A small helical protein poses a mixed chemical problem for a binder. Its surface sets charged side chains beside nonpolar ones, and its loops expose backbone groups that are already well served by water. A partner must cover the nonpolar patches while compensating the polar groups that it buries. Here the target was an HTH hxlR-type domain-containing protein from Candidatus Marsarchaeota group 2, and the binder was a nanobody (VHH).

Target sequence: MQSTSKVCPIVATIHRIGSEWKLIIIRYLMDRPLRFNQLLRLSGADSKTLSRVLRQLEDEGLVRREVISTRPFAVEYSLTEQAQELRPVIEEMRRWGEKWIDLEAEARELAGVIDDA

Starting nanobody: QVQLVESGGGVVQTGDSLMLSCTVSGHTFNIKSAGWFRQTPRKQREFVAAILFAYDVSIYGNSVKGRFTVSRDNAKNMVYLRMNSLKPEDTAVYFCAVSDRSDAPVDRPDSYDYWGQGTQVTVSS

A model of the two together, with the target as the first chain:
């Protein structure tokens, strides 16, 4: 039996899905398949960013791109079975964030809102 | 080119609930945030609520926190404001607005590029 190279599975998962935009897109696709323009409106990403993230997710086997019509041409994006298995992970991240993060303060910082003292 | 139309305003009594709708049409692909503002008799637009799309973040003005909820329906290009426990002080013209800028503060009117014409909400005692 030969030894094999190893990496921490948590670190490997972070490398695969650990970007803000990847997690945002995965979260929306967990509810249902979506078209590119629906993802644009939902996420608020610009089209260049969304295209790059979707291609990365597709290359990693997490998102499937399907042509659902050719007249008119229409494409949907969906999570693969592998990616759907991330649902409990995403849910646990949500629970941890609700418990430990001051979500109102985080929301205000992300939204650029400055409190009056 | 983005057009906004508010609806759902009216006359209600103290303690009632009301839901305002904002229909967003046109080139909506680059919209990053949506906000609700109101204009009182003093004529200054007061921040009510906003939603920042990328992070699914909702922000509320202090006077409405706990009573109002902002939300959206992306399938219909709609933004909503549910107003519960209405008070006479909530009487105003309510405006929806959207921004295509990612770094602009959501609670400032000058952060928003496109505005609706407003809908009147009147809360009687």
């Amino acid at each position: 039996m030969q030894s094999t190279s190893k990496v921490c599975p948590i670190v490997a998962t972070i490398h695969r899905i650990g970007s803000e935009w990847k997690l945002i897109i995965i979260r929306y696709l967990m509810d249902r398949p979506l078209r590119f323009n629906q993802l644009l409106r939902l996420s608020g990403a610009d089209s260049k960013t969304l295209s790059r993230v979707l291609r990365q997710l597709e290359d990693e086997g997490l998102v499937r791109r399907e042509v659902i019509s050719t007249r008119p041409f229409a494409v949907e994006y969906s999570l693969t079975e592998q990616a759907q298995e991330l649902r409990p992970v995403i849910e646990e991240m949500r629970r941890w964030g609700e418990k430990w993060i001051d979500l109102e303060a985080e929301a205000r910082e992300l939204a650029g809102v400055i409190d009056d003292a | 080119q983005v057009q906004l139309v508010e609806s759902g305003g009216g006359v209600v009594q103290t303690g009632d609930s009301l839901m305002l709708s904002c229909t967003v049409s046109g080139h909506t692909f680059n919209i990053k945030s949506a906000g609700w503002f109101r204009q009182t008799p003093r004529k200054q637009r007061e921040f009510v609520a906003a939603i920042l799309f990328a992070y699914d973040v909702s922000i509320y003005g202090n006077s409405v926190k706990g009573r109002f909820t902002v939300s959206r329906d992306n399938a219909k290009n709609m933004v909503y404001l549910r107003m519960n426990s209405l008070k006479p002080e909530d009487t105003a013209v309510y405006f929806c607005a959207v921004s295509d800028r990612s770094d602009a503060p959501v609670d400032r009117p000058d952060s928003y590029d496109y505005w609706g014409q407003g809908t009147q909400v009147t809360v009687s005692s």

All structures and binding outcomes described here were predicted by computation, and none came from an experiment. A script chose the replacements, and each variant was built on and compared with the working design, the best one up to that point. Residues are numbered sequentially along each chain, not by an antibody scheme.

## Variant 1: F29->Y

The first replacement added a hydroxyl to F29 in the nanobody's CDR1. The starting design could not be placed reliably on the target, so F29 had no assignable partners. Predicted affinity was essentially unchanged. The variant also lacked a well-defined binding mode, and the starting sequence remained the working design.

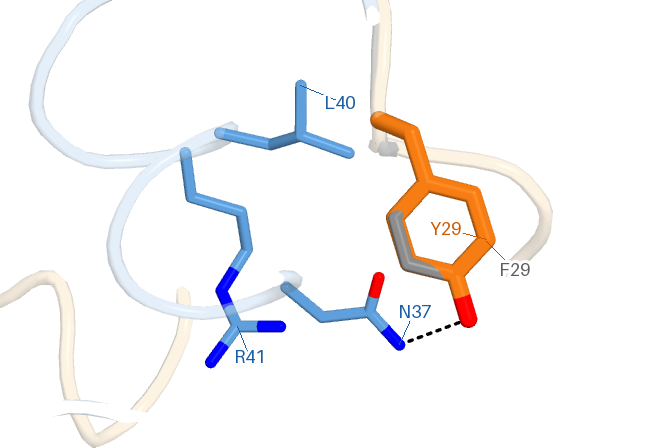
Binder replacement F29->Y, with the old side chain in gray, the new one in orange, and target N37, L40 and R41 in blue. Dashes in these pictures mark polar contacts in a single prediction; the text follows the consensus of the predictions, so the two can differ.

## Variant 2: A54->K

In CDR2, the small A54, likewise without assignable partners, became a long, positively charged lysine. Predicted affinity was far higher, and the nanobody now adopted a defined position. K54 formed a salt bridge with target E20, lay against target W21 and I24, and made a hydrogen bond from its backbone to that of target S43. Lysine probably suited this spot because its hydrocarbon stem could cover nonpolar surface while its tip reached the carboxylate. This variant became the working design.

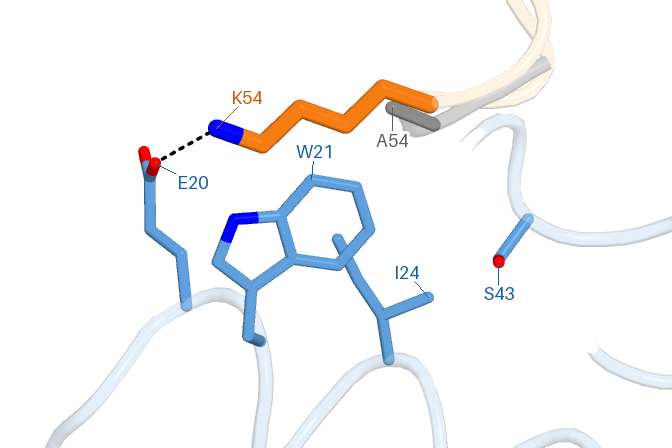
A54->K among target residues E20, W21, I24 and S43.

## Variant 3: F29->Y

The tyrosine replacement was repeated with K54 present, where F29 rested against target N37 and R41. It made no appreciable difference to predicted affinity. Y29 met the same residues, suggesting that the ring supplied the contact and the hydroxyl added little. F29 was retained.

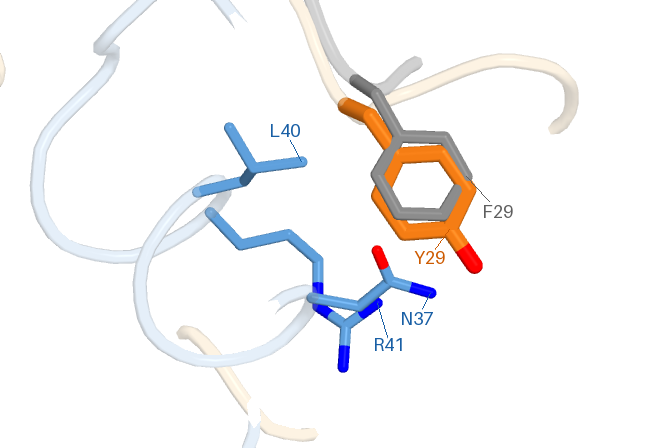
F29->Y beside target N37, L40 and R41.

## Variant 4: D56->F

Phenylalanine replaced D56, a CDR2 residue that only grazed target R27 and Y28. The change was expected to reduce affinity and was not kept. Yet F56 lay against target I24, R27 and Y28, and the backbone of binder F53 gained a hydrogen bond to target Y28, while binder N74 lost contact with target R41. These contacts did not readily explain the decline, although removing a negative charge near the target's R27 may have contributed.

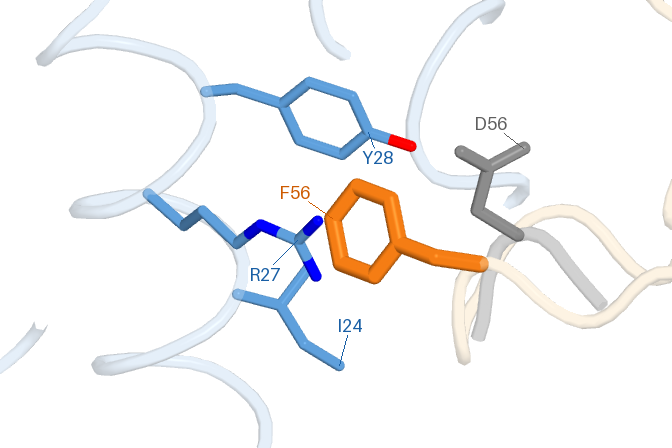
D56->F with target I24, R27 and Y28.

## Variant 5: Y55->S

Y55 in CDR2 hydrogen-bonded to target E20 and leaned against both that residue and target L110. With serine in its place, predicted affinity was far lower, and no reliable binding geometry remained. Serine kept a hydroxyl, but it was presumably too short to offer it at the same spot, and it had no ring to cover the leucine. The working design kept Y55.

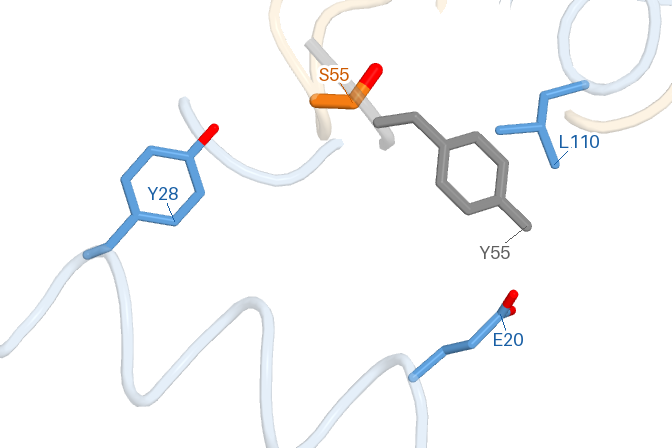
Y55->S laid onto the earlier design's pose, near target E20, Y28 and L110.

## Variant 6: L52->R

Arginine was substituted for L52, which made a nonpolar contact from CDR2 to target A111. Predicted affinity was lower, so leucine stayed. R52 preserved that contact and added hydrogen bonds to the backbone of target L110 and A111. The new bonds may not have repaid the cost of stripping water from a charged group beside a nonpolar patch.

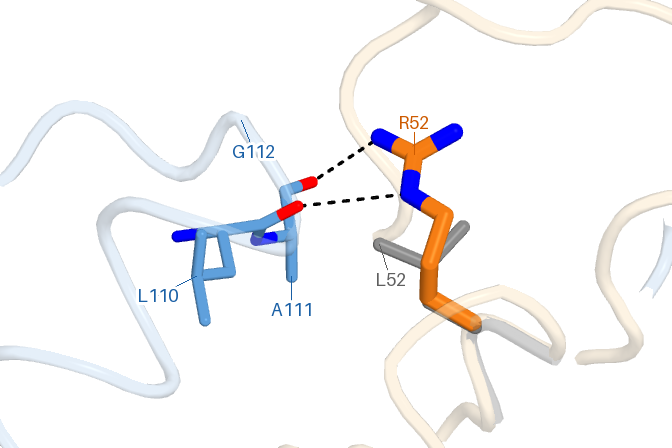
L52->R next to target L110, A111 and G112.

## Variant 7: D56->G/D107->Y

Two binder aspartates changed together: D56, at the fringe of target R27 and Y28, and D107 in CDR3, which rested on target V113. The pair was expected to reduce affinity greatly and was discarded. The variant could not be positioned with confidence. Added flexibility in CDR2 or added bulk in CDR3 might have been responsible, but the effects could not be separated.

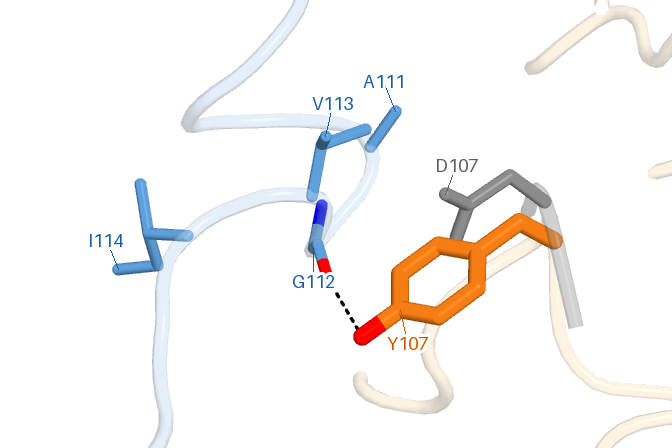
D107->Y with target A111, G112, V113 and I114.

## Variant 8: Y55->P/D107->T

Proline replaced Y55, the partner of target E20 and L110, while threonine replaced D107 beside target V113. Predicted affinity was much lower than for the working design, which stood. No dependable complex emerged. Proline removed the aromatic ring and its hydroxyl and restricted the backbone, a plausible cause, although the threonine could also have played a part.

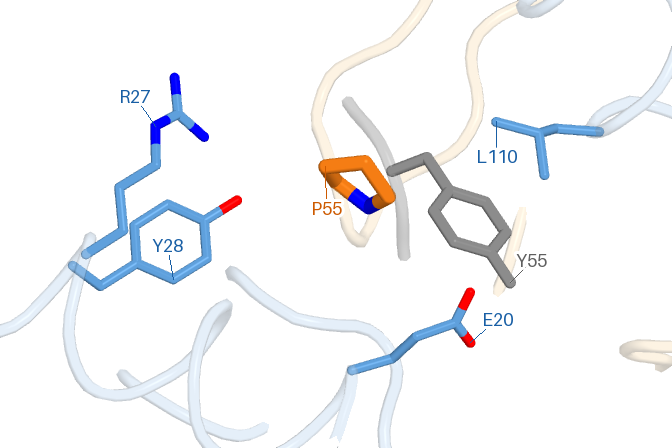
Y55->P superimposed on the earlier design's pose, with target E20, R27, Y28 and L110.

## Variant 9: F53->G/Y55->F

Binder F53, which skimmed target Y28 and the stretch from R41 to G44, lost its side chain, and binder Y55 lost the hydroxyl that bonded to target E20. Together these changes gave far lower predicted affinity, and neither was adopted. The nanobody no longer had a well-defined placement. Glycine may have loosened CDR2 just as a polar anchor was removed, but this variant alone could not apportion the loss.

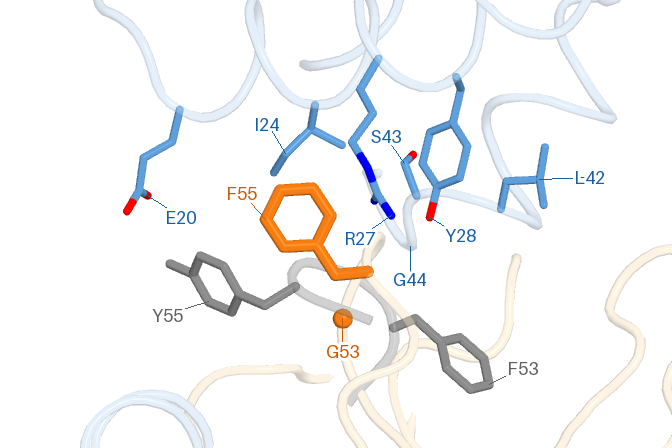
F53->G/Y55->F laid onto the earlier design's pose, with target residues including E20, Y28, L42, S43 and G44.

## Variant 10: Y55->F

Here the only change was removal of the hydroxyl from Y55, the neighbor of target E20 and L110. This was expected to reduce affinity, and tyrosine was retained. F55 still touched both target residues but could not form the hydrogen bond. New contacts from binder D56, V57 and N77 to target R27, L110 and R41, respectively, did not compensate. The hydroxyl therefore appeared to matter, and the steeper decline in variant 9 suggested that G53 had done additional harm.

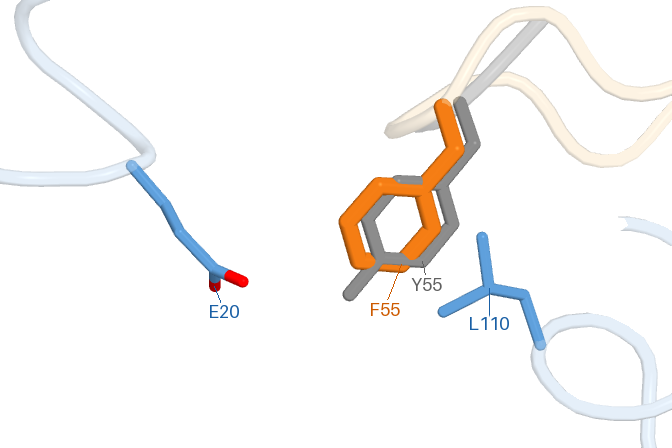
Y55->F with target E20 and L110.

## Variant 11: K32->P/Y55->L

K32 in CDR1, which hydrogen-bonded to the backbone of target G44, became proline, and leucine took the place of Y55 against target E20 and L110. Predicted affinity was far lower, leaving the working design as it was. No credible arrangement of the complex was found. Neither new side chain could donate a hydrogen bond, and proline might have distorted CDR1, so either replacement could have contributed.

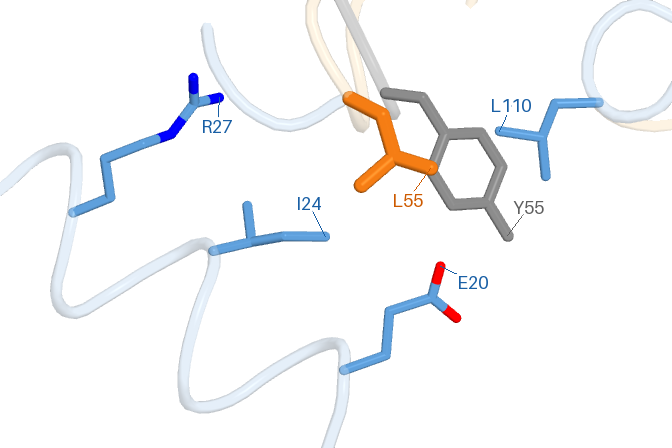
Y55->L near target E20, I24, R27 and L110.

## Variant 12: L52->I

L52, in contact with target A111, was exchanged for its isomer isoleucine. The variant had lower predicted affinity and was set aside. I52 touched the same alanine, so the contacts offered no explanation. Taken with the arginine result, this suggested a preference for leucine's shape as well as its nonpolar character.

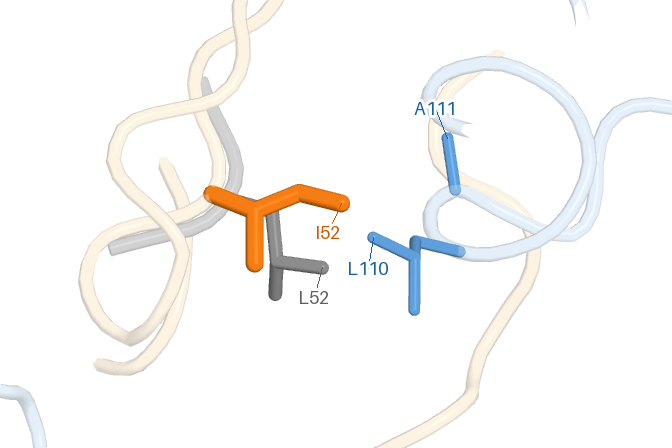
L52->I beside target L110 and A111.

## Variant 13: F53->I/D107->N

Isoleucine replaced F53, which brushed target Y28 and R41 through G44, and neutral asparagine replaced D107 on target V113. The combination was expected to enhance affinity and became the working design.

I53 stayed in light contact with target R41 through G44 but no longer reached Y28, and N107 remained on target V113. Binder N30 gained a hydrogen bond to the backbone of target A45, and binder L52 now reached target L110. Meanwhile, binder F29 left target N37 and R41, and binder K54 lost its backbone bond to target S43. The benefit may have come from this resettling of the interface, and it could not be assigned to either replacement alone.

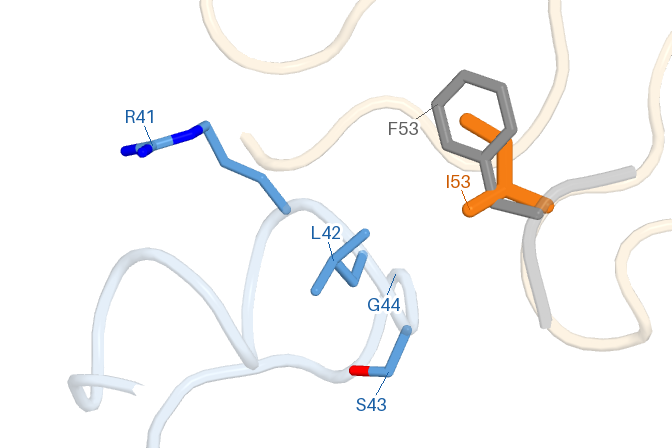
F53->I alongside target R41, L42, S43 and G44.

## Variant 14: Y55->V

In the new working design, Y55 still hydrogen-bonded to target E20 and lay against it and target L110. Replacing it with valine was expected to reduce affinity sharply, and the change was rejected. V55 touched only the leucine. As with the other replacements here, the likely problem was that the new side chain could not serve both the nonpolar and the acidic partner.

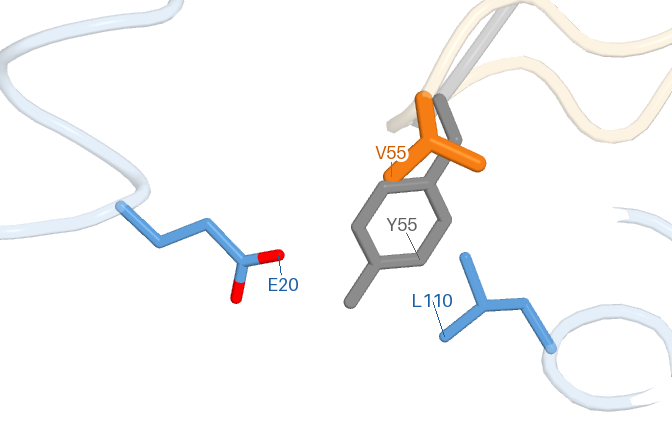
Y55->V with target E20 and L110.

## Variant 15: F29->Y

Binder F29, now without a persistent target contact, was again changed to tyrosine. Predicted affinity stayed about level, and F29 was kept. Y29 settled against target N37, L40 and R41, but binder N30 lost its bond to the backbone of target A45. The gain and the loss may have offset each other.

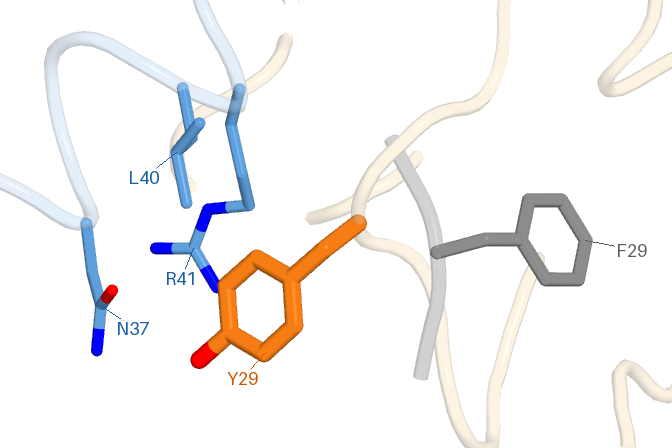
F29->Y near target N37, L40 and R41, with the old binder laid onto the new pose.

## Variant 16: F29->Y/D103->G

The same tyrosine was combined with glycine in place of D103 in CDR3, and neither original residue had a lasting partner on the target. Affinity was predicted to be much the same, so the working design stood. Y29 contacted target N37, L40 and R41 and now hydrogen-bonded to N37, while the bond from binder N30 to target A45 was again lost. G103 made no stable contact. CDR1 seemed once more to have traded one interaction for another.

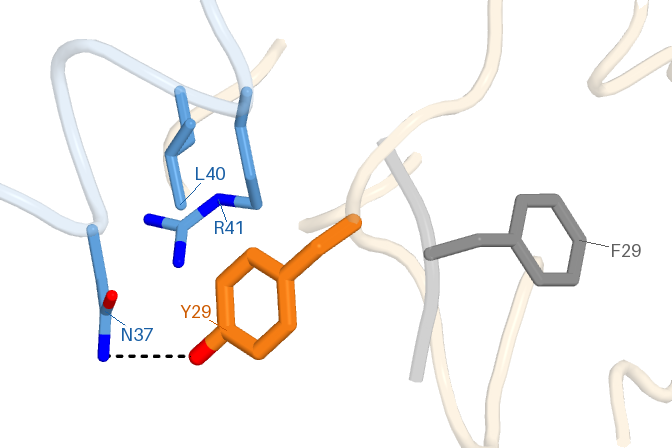
F29->Y with target N37, L40 and R41, the old binder being superimposed on the new pose.

## Variant 17: D56->E/N107->A

Binder D56, which just reached target Y28, was lengthened to glutamate, and binder N107, on target V113, was shortened to alanine. Predicted affinity was lower, and the pair was not carried forward. E56 formed a salt bridge with target R27 and a hydrogen bond to target Y28, whereas A107 scarcely reached target V113. The polar gains may have been worth less than the lost packing, but neither replacement was tested alone.

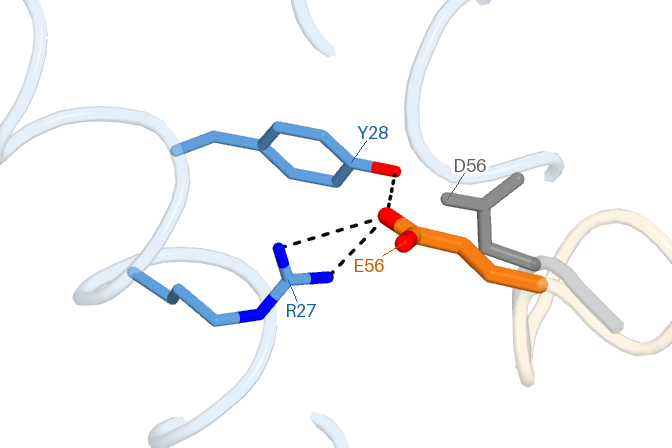
D56->E with target R27 and Y28.

## The design and its site

The best design overall was variant 13, which carried F53->I/A54->K/D107->N relative to the start. Its predicted affinity was far higher than that of the starting nanobody, and its interface was modelled with moderate confidence.

Final nanobody: QVQLVESGGGVVQTGDSLMLSCTVSGHTFNIKSAGWFRQTPRKQREFVAAILIKYDVSIYGNSVKGRFTVSRDNAKNMVYLRMNSLKPEDTAVYFCAVSDRSDAPVNRPDSYDYWGQGTQVTVSS

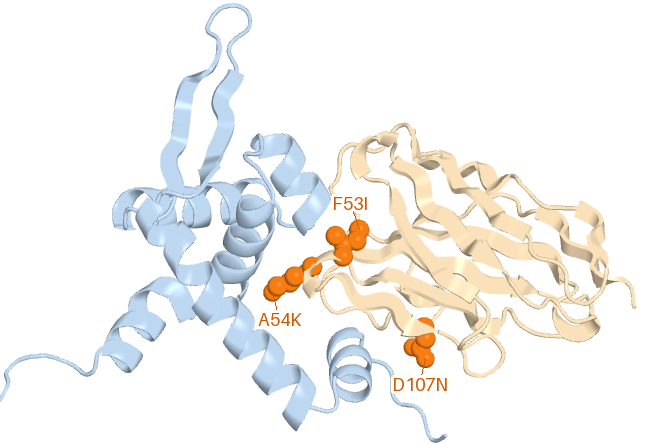
The whole final complex, with the target in pale blue, the binder in pale orange, and the side chains that differ from the start as orange spheres.

Above all, the predictions favored a CDR2 that engaged target E20 together with the nonpolar surface around it. That meant lysine at binder position 54, pairing with the acid while covering target W21 and I24, and tyrosine at 55, offering a hydroxyl to the same acid and a ring to target L110. Leucine was preferred at 52, against target L110 and A111. Isoleucine at 53 and asparagine at 107 were favored as a pair.

Other modelled contacts surrounded this core, although their individual worth was not tested. Binder V57, I59, P105 and V106 laid nonpolar side chains along the target between A107 and G112. Binder N30, K32, R72 and V106 hydrogen-bonded to the target backbone, and binder K65 formed a salt bridge with target E104.

The predictions argued against removing the ring or hydroxyl of binder Y55, placing arginine or isoleucine at 52, or placing phenylalanine at 56. Combinations that put glycine or proline into CDR2, or proline at 32, also fared poorly, while tyrosine at 29 brought no benefit. Extra contacts were an unreliable guide to predicted affinity, which was best served by side chains matching both the polar and the nonpolar parts of the site.